# A nanobody against PurS

The target was the phosphoribosylformylglycinamidine synthase subunit PurS from Aphanocapsa feldmannii: MPTYAATVRVSLRPSVLDPAGEAARACAARLGVCRIHKLRIGKAIEVCLDAESEASARQQLELLSDRLLANPVIENWDLELHEVR

The starting nanobody was: QVQLVESGGGSVQAGGSLRLSCAASGKTDSISRVGWFRQAPGKEREGVAALLTYSGATYYADSVKGRFTVSLDNAKNTVYLQMNSLKPEDTALYYCAASERAHNYLDEEDGYDYWGQGTQVTVSA

Structure prediction before any mutation:
């Protein structure tokens, strides 16, 4: 059974406040980085799974992204499947 | 190495319907998302609808919700945009676009790898 590797990137929707990002922006001034207009923090999630085919892998990864890895009400996710040997 | 060809554009009176087609050829099994965009004269190109090809999930701009439906015919490698209750404001050049990445939001143009040539839709009052 082939192994597939993917990256899922999860971030808050632009309209949703990001308290961690705002805190980081405020702290950046202490390092002399004072003119940040936007700072938003997200997650990069690496997933490896075995699947019967690329189509099956993509379907399972979309399900995982939308149902477990992100809360789709407030978060965007982006799924990229990597080349598999 | 995916080619996209749109068809189905034309002229119609307000309240009418048109169905656009986006036929894909080439290495299509890598395509995870197909989107429809439009550009009206003097305006920026905007996303209209999108479909995830493996899950079937769909996304729509607020301006077209309830009037437009995107669908996929896997056997023909073709994505359709059914446009009902058309308004003069829907007049635009319509493009299909495809991406190897899947997203759960309506994409900006920069998120797509392949683009069609566009098909004109004109809605008269």
């Amino acid at each position: 059974m082939p192994t597939y590797a993917a990256t899922v990137r999860v971030s808050l929707r632009p309209s949703v406040l990001d308290p961690a990002g705002e805190a980081a922006r405020a702290c950046a001034a202490r390092l002399g980085v004072c003119r940040i207009h936007k700072l938003r923090i997200g997650k990069a999630i690496e997933v490896c799974l075995d699947a019967e085919s690329e189509a099956s892998a993509r379907q399972q990864l979309e399900l995982l992204s939308d149902r477990l890895l992100a809360n789709p009400v407030i978060e965007n996710w982006d799924l990229e499947l990597h080349e598999v040997r | 190495q995916v080619q996209l060809v749109e068809s189905g554009g034309g002229s119609v009176q307000a309240g009418g319907s048109l169905r656009l087609s986006c036929a894909a050829s080439g290495k299509t099994d890598s395509i995870s998302r197909v989107g429809w965009f439009r550009q009206a004269p003097g305006k920026e190109r905007e996303g209209v609808a999108a479909l995830l090809t493996y899950s079937g999930a769909t996304y729509y701009a607020d301006s077209v919700k309830g009037r437009f439906t995107v669908s996929l015919d896997n056997a023909k490698n073709t994505v359709y945009l059914q446009m009902n209750s058309l308004k003069p404001e829907d007049t635009a050049l319509y493009y299909c676009a495809a991406s190897e990445r899947a997203h759960n939001y309506l994409d900006e143009e920069d998120g797509y790898d392949y683009w069609g040539q566009g098909t004109q839709v004109t809605v008269s009052a």

The site on the target comprised a helical face (A55, R58, Q59, E62, L63, D66), a strand running from E75 to E80, and nearby residues including R9, R13, P14 and P72. Numbering is sequential along each chain and follows no antibody scheme. Replaced residues are always the binder's, and their contact partners the target's. All structures and effects here were computed rather than measured, and real binding may differ.

## The helical face

The first mutant was S32N/R33V/A57I. S32 hydrogen-bonded to the target's R58, while R33 and A57 had no steady partner. With these replacements, predicted binding came out far stronger than at the start, and all three were kept. N32 retained the bond and I57 packed on D66. Elsewhere in the binder, Y59 bonded to D66 and Y54 reached Q59, though E100 lost its backbone bond to R58. Fuller coverage of the helix probably helped.

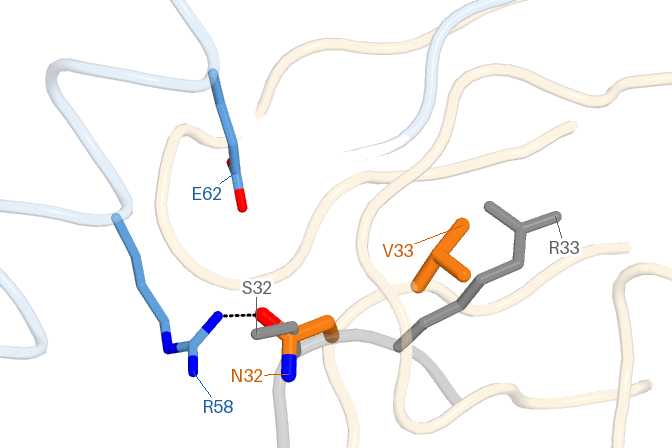
S32N/R33V near the target's R58 and E62, with old side chains gray, new ones orange and target residues blue. In every panel, a dashed line is a polar contact in that particular model; the text goes by what most predictions agree on, which may be fewer bonds.

In T53V/A102S/E108D, T53 had no steady contact, A102 packed on E62, W77 and L79 and paired backbones with L79, and E108 touched P14. Per the model, binding moved neither up nor down, so the best design so far stood. S102 added hydrogen bonds to R58 and E62 but left W77, and D108 lost P14. Gains and losses may have cancelled.

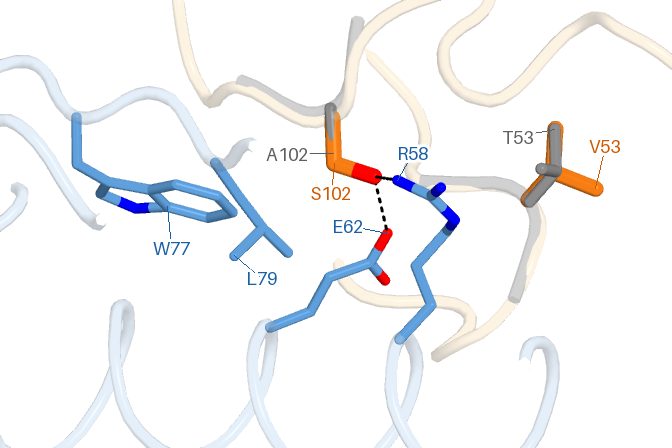
A102S/T53V with the target's R58, E62, W77 and L79.

Next came L52F/Y54Q/I57N/H103N. L52 had packed on E62 and W77, Y54 on A55, R58 and Q59, I57 on D66, and H103 on D78. This mutant's predicted binding was far weaker than that of the best design so far, and it was dropped. No reliable pose emerged, perhaps because so many packing surfaces changed together.

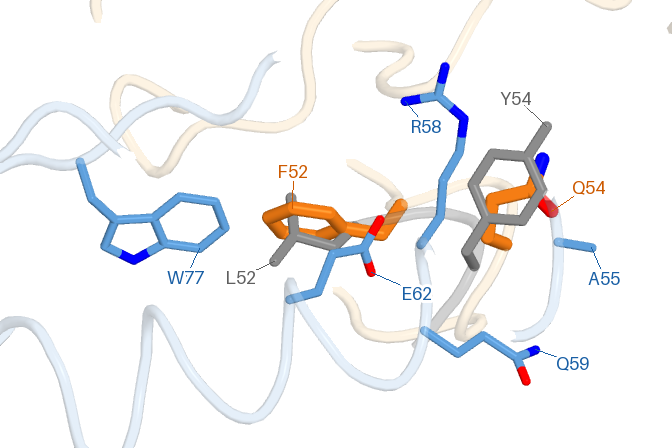
Y54Q/L52F with the target's A55, R58, Q59, E62 and W77.

L52Y/Y54M/S55T/Y59F changed the same packing residues at 52 and 54, plus S55, hydrogen-bonded to E62, and Y59, bonded to D66. Afterwards the binder was expected to hold on far more loosely, and the set was discarded. The model could not place it with confidence. Phenylalanine lacks the hydroxyl for D66, and a ring at 52 may have been too bulky.

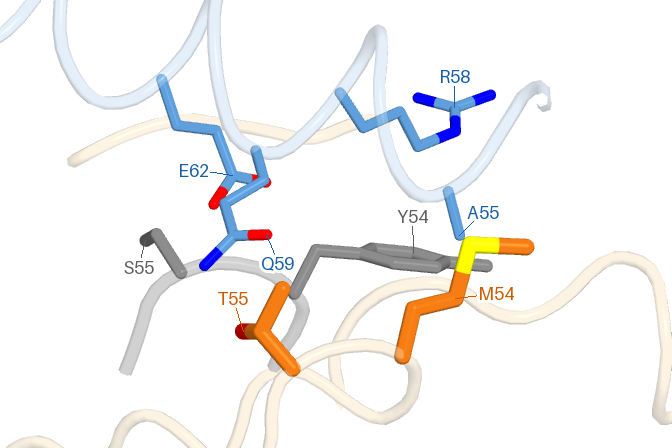
Y54M/S55T with the target's A55, R58, Q59 and E62.

N32V/Y54F/R101V replaced a hydrogen-bond partner of R58, the tyrosine lying on the helix, and an arginine that grazed D78. Computed binding came out weaker, and the mutant was not kept. V32 merely packed on R58, F54 lost Q59, and V101 brushed D78 and L79. The loss of polar groups on a charged surface was a plausible cause.

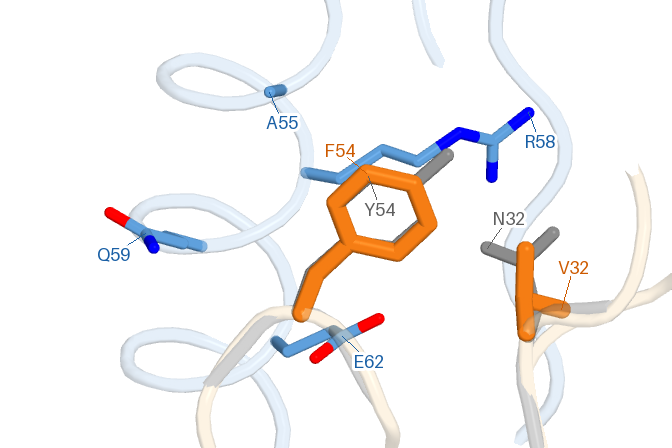
Y54F/N32V with the target's A55, R58, Q59 and E62.

## The strand edge

N104Y/Y105W/E108S altered CDR3. N104 had bonded through its side chain to the backbone of E75 and W77, also pairing backbones with W77. Y105 had packed on N76 and W77 and bonded to D78, and E108 had touched P14. Per the model, binding fell steeply, and the set was rejected. Y104 kept the backbone pairing but shifted its side-chain bonding to the backbone of P72. W105 retained only N76, and S108 had no steady partner. A small amide probably fitted the strand's exposed backbone better than a ring.

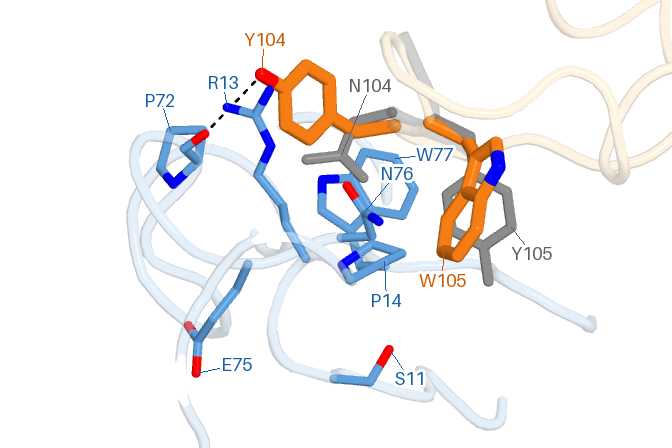
N104Y/Y105W with the target's P72, E75, N76 and W77.

S55Y/I57N/H103N/Y105L replaced residues resting on E62 and D66 in the helix and on N76, W77 and D78 in the strand. Its predicted binding was far below that of the best design so far, which stood. With no dependable pose, the cause was unclear, although both halves of the interface had been disturbed.

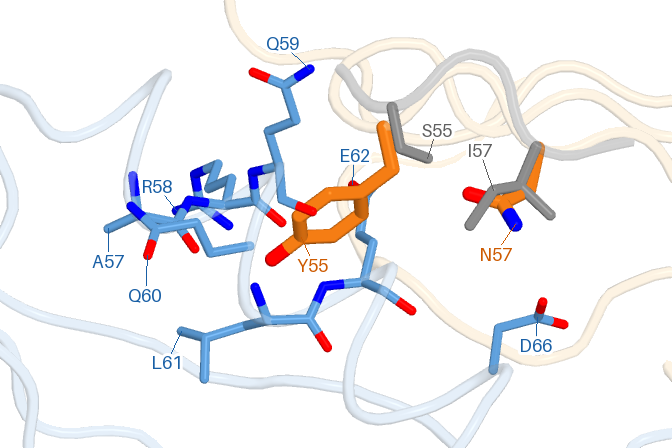
S55Y/I57N laid onto the earlier design's pose, near the target's R58, Q59, E62 and D66.

In S55D/N104D/Y105Q/E108I, the old residues had bonded to E62, the strand backbone and D78, and touched P14, respectively. After these replacements the modelled hold was far looser, and none was kept. No convincing pose was found. Aspartate cannot donate hydrogen bonds as serine and asparagine do, and the acidic site may have repelled it.

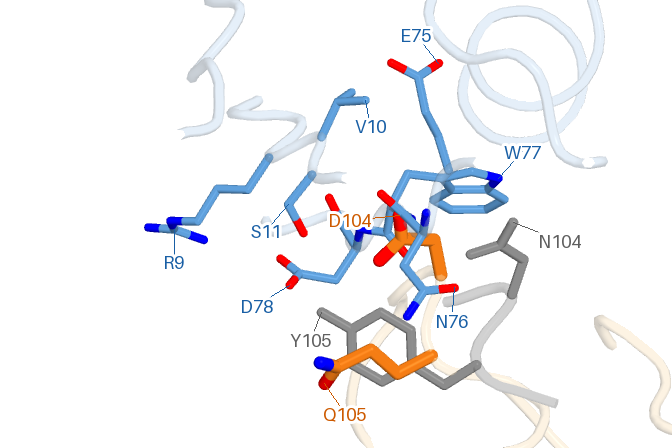
N104D/Y105Q laid onto the earlier design's pose, near the target's E75, N76, W77 and D78.

Y54V/N104I/Y105M put nonpolar side chains in place of the tyrosine on A55, R58 and Q59 and the pair bonded along E75 to D78. Predicted binding came out far weaker, and the mutant was dropped. Its placement was uncertain, but neither isoleucine nor methionine could have supplied the old side-chain bonds to the strand.

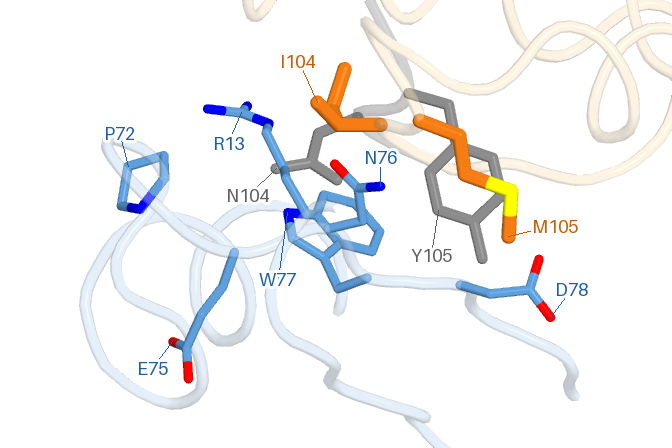
N104I/Y105M with the target's E75, N76, W77 and D78.

## Between helix and strand

In Y54A/E100L/A102S, Y54 had covered A55, R58 and Q59, E100 had no steady contact, and A102 had sat against E62, W77 and L79. Per the model, binding moved upward, and this became the best design so far. A54 touched only R58, and L100 had no steady partner. S102 bonded to R58 and E62 while staying paired with L79, and the binder's I57 now reached E62. Removing the ring may have let CDR2 settle closer. A102S had appeared earlier without net gain, so it could not take the credit alone.

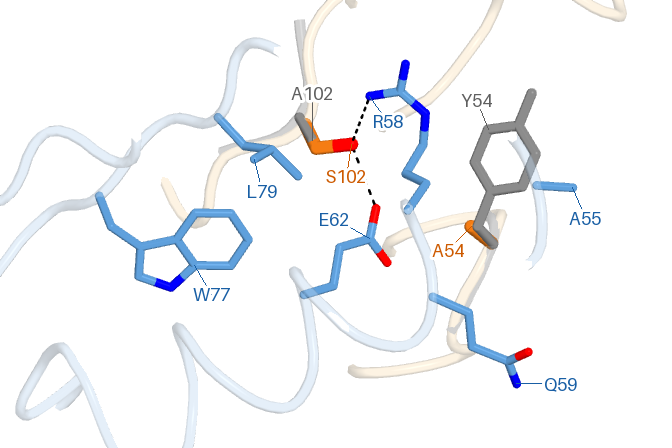
A102S/Y54A with the target's A55, R58, Q59, E62, W77 and L79.

N32D/L52I/R101N/S102N followed. N32 had bonded to R58, L52 had packed on E62 and W77, R101 had formed a salt bridge with D78 near the like-charged R9, and S102 had bonded to R58 and E62. This mutant's computed binding was far weaker, and it was discarded. It had no trustworthy pose. The missing positive charge or altered shapes at 52 and 102 may have been responsible.

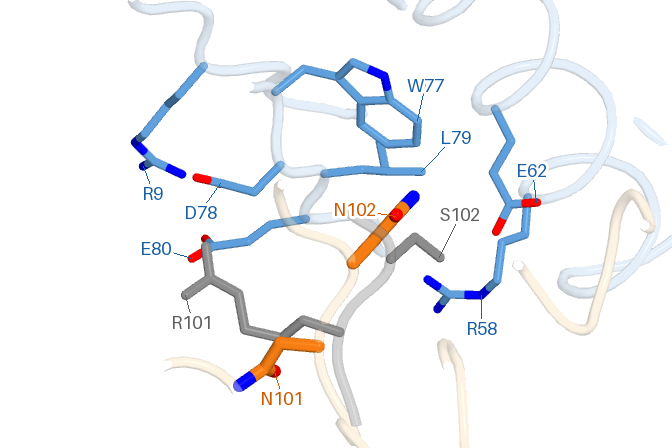
S102N/R101N laid onto the earlier design's pose, near the target's R58, E62, D78 and L79.

N32R/S102V/L106R replaced both hydrogen-bond partners of R58 and a leucine that skimmed R13. The binder was then predicted to hold about as tightly as the best design so far, which was retained. R32 and R106 packed against the like-charged R58 and R13, and V102 exchanged side-chain bonds for packing. R106 also bonded to the backbone of P72 and E75, and the binder's D107 and E108 formed salt bridges with R13. These gains possibly offset the repulsion and the loss of I57's contact with E62 and R101's bridge to D78.

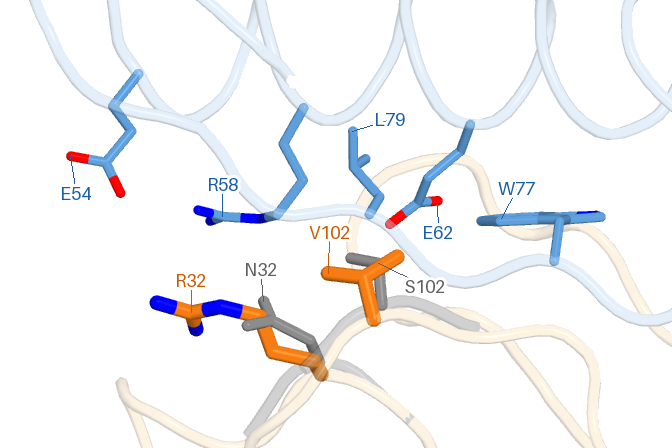
S102V/N32R with the target's R58, E62, W77 and L79.

## Around D66 and D78

In S55Y/Y59M/Y105W, S55 had touched Q59 and bonded to E62, Y59 had bonded to D66, and Y105 had touched N76 and bonded to D78. Predicted binding came out far weaker, and the set was rejected. Y55 packed on L63 but kept only its backbone bond to E62, and M59 had no steady contact. W105 packed on N76 and D78 and bonded to the backbone of W77, while the binder's R101 lost its bridge. The new contacts apparently could not replace bonds to the acidic side chains.

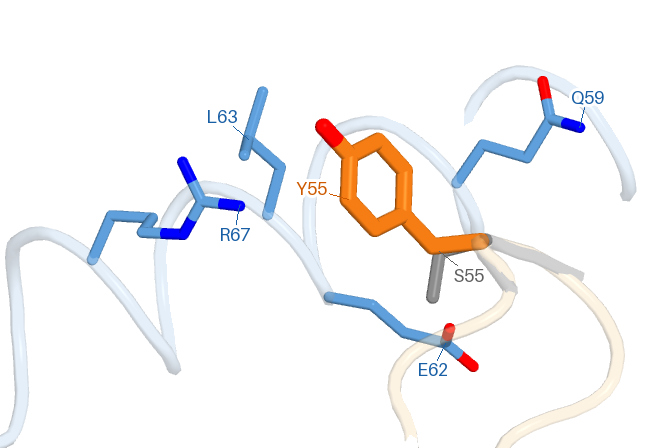
S55Y with the target's Q59, E62, L63 and R67.

I57V/Y59F/N104Y changed the residue packed on E62 and D66 and those bonded to D66 and the strand backbone. Per the model, binding dropped sharply, and nothing was carried forward. The pose was unresolved; losing polar anchors on both helix and strand was a likely cause.

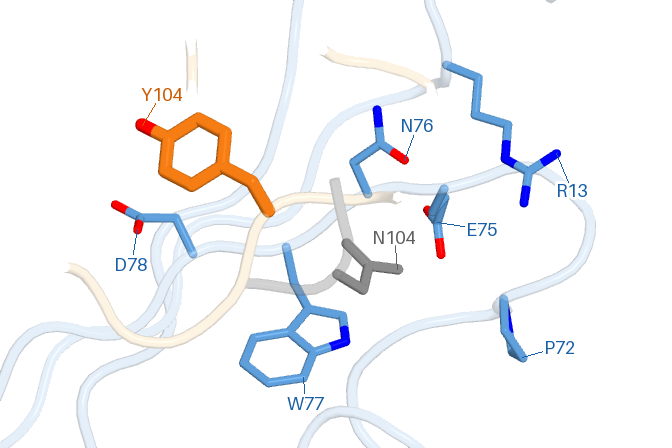
N104Y with the target's P72, E75, N76 and W77.

I57V/Y105W/L106M replaced the same isoleucine, the tyrosine on N76 and D78, and the leucine grazing R13. Its modelled binding was weaker, and the best design so far stood. V57 reached only D66, W105 again bonded to the backbone of W77, and M106 had no steady partner. The binder's Y59 gained a bond to W77, but R101 lost its bridge to D78. That loss and the shorter reach at 57 may have dominated.

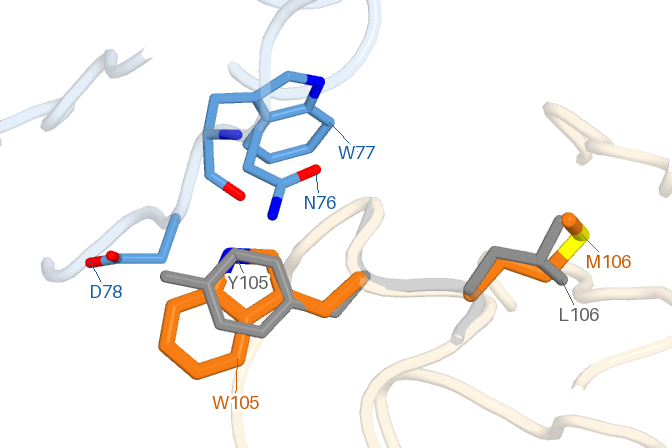
Y105W/L106M with the target's N76, W77 and D78.

In N32S/Y59K/H103Y, the old residues had bonded to R58, bonded to D66 and packed on D78, respectively. Afterwards the expected hold was far looser, and the mutant was dropped. S32 only brushed R58 and E62, and the binder's E108 left P14. Yet K59 formed a salt bridge with D66 and Y103 still packed on D78, so the contacts did not fully explain so large a fall.

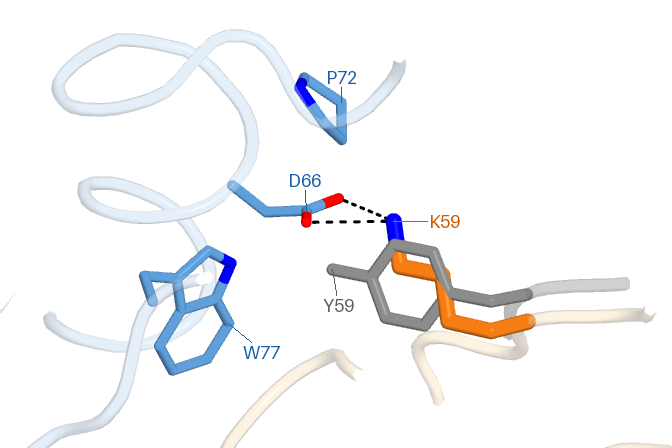
Y59K with the target's D66, P72 and W77.

V34L/T53V/D110E/G111K changed residues with no steady target contact. Predicted binding came out stronger, and all four replacements were kept. Only K111 reached the target, forming a salt bridge with D78. The binder's R101 also packed on E80, while Y105 lost its bond to D78. Positive charge beside this acidic stretch probably helped, though the other replacements may have shaped the loops.

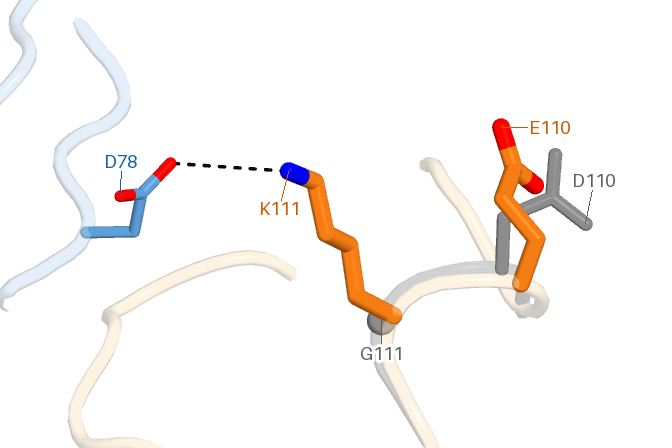
G111K/D110E with the target's D78.

In A54V/I57Y/N104I, A54 had packed on R58 and Q59, I57 on E62 and D66, and N104 had bonded to the strand backbone. Per the model, binding fell far below the best design so far, and the set was discarded. V54 kept the same partners, Y57 traded E62 for L63, and the binder's S55 left Q59. I104 packed on P72, N76 and W77 and kept the backbone pairing, but the loss of asparagine's side-chain bonds was probably costly.

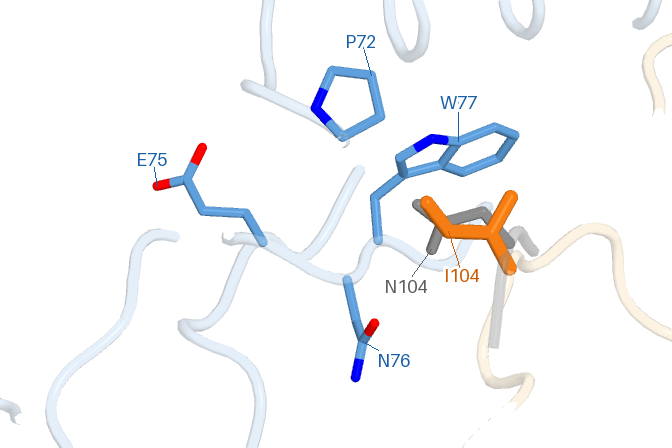
N104I with the target's P72, E75, N76 and W77.

## The whole interface

The best design overall carried S32N/R33V/V34L/T53V/Y54A/A57I/E100L/A102S/D110E/G111K. It had a confidently modelled interface and was predicted to bind far more strongly than the start.

Its sequence was: QVQLVESGGGSVQAGGSLRLSCAASGKTDSINVLGWFRQAPGKEREGVAALLVASGITYYADSVKGRFTVSLDNAKNTVYLQMNSLKPEDTALYYCAASLRSHNYLDEEEKYDYWGQGTQVTVSA

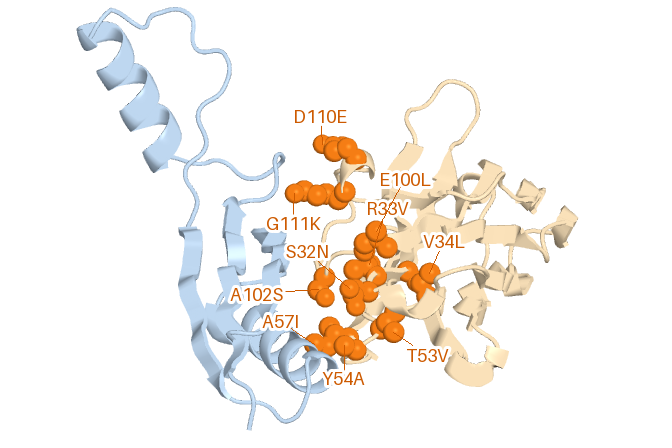
The final complex, with the target pale blue, the binder pale orange and side chains differing from the start as orange spheres.

Because replacements came in groups, each position's preference remained an inference. On the target's helix, the predictions favored hydrogen bonds from the binder's N32 to R58, S55 to E62 and Y59 to D66. These were supported by aliphatic packing from L52 and I57, and a small alanine sufficed at 54. Position 102 accepted alanine, serine or valine, each pairing its backbone with the target's L79.

Along the strand, the predictions favored asparagine at 104 to bond with the backbone of the target's E75 and W77, flanked by H103 and Y105. They also favored positive charge at 101 and 111, facing the target's D78 and, for 101, E80. They counted against large rings at binder positions 52, 55, 57 and 104, tryptophan at 105, aspartate at 55 or 104, and nonpolar replacements for the hydrogen-bond donors at 59 and 104.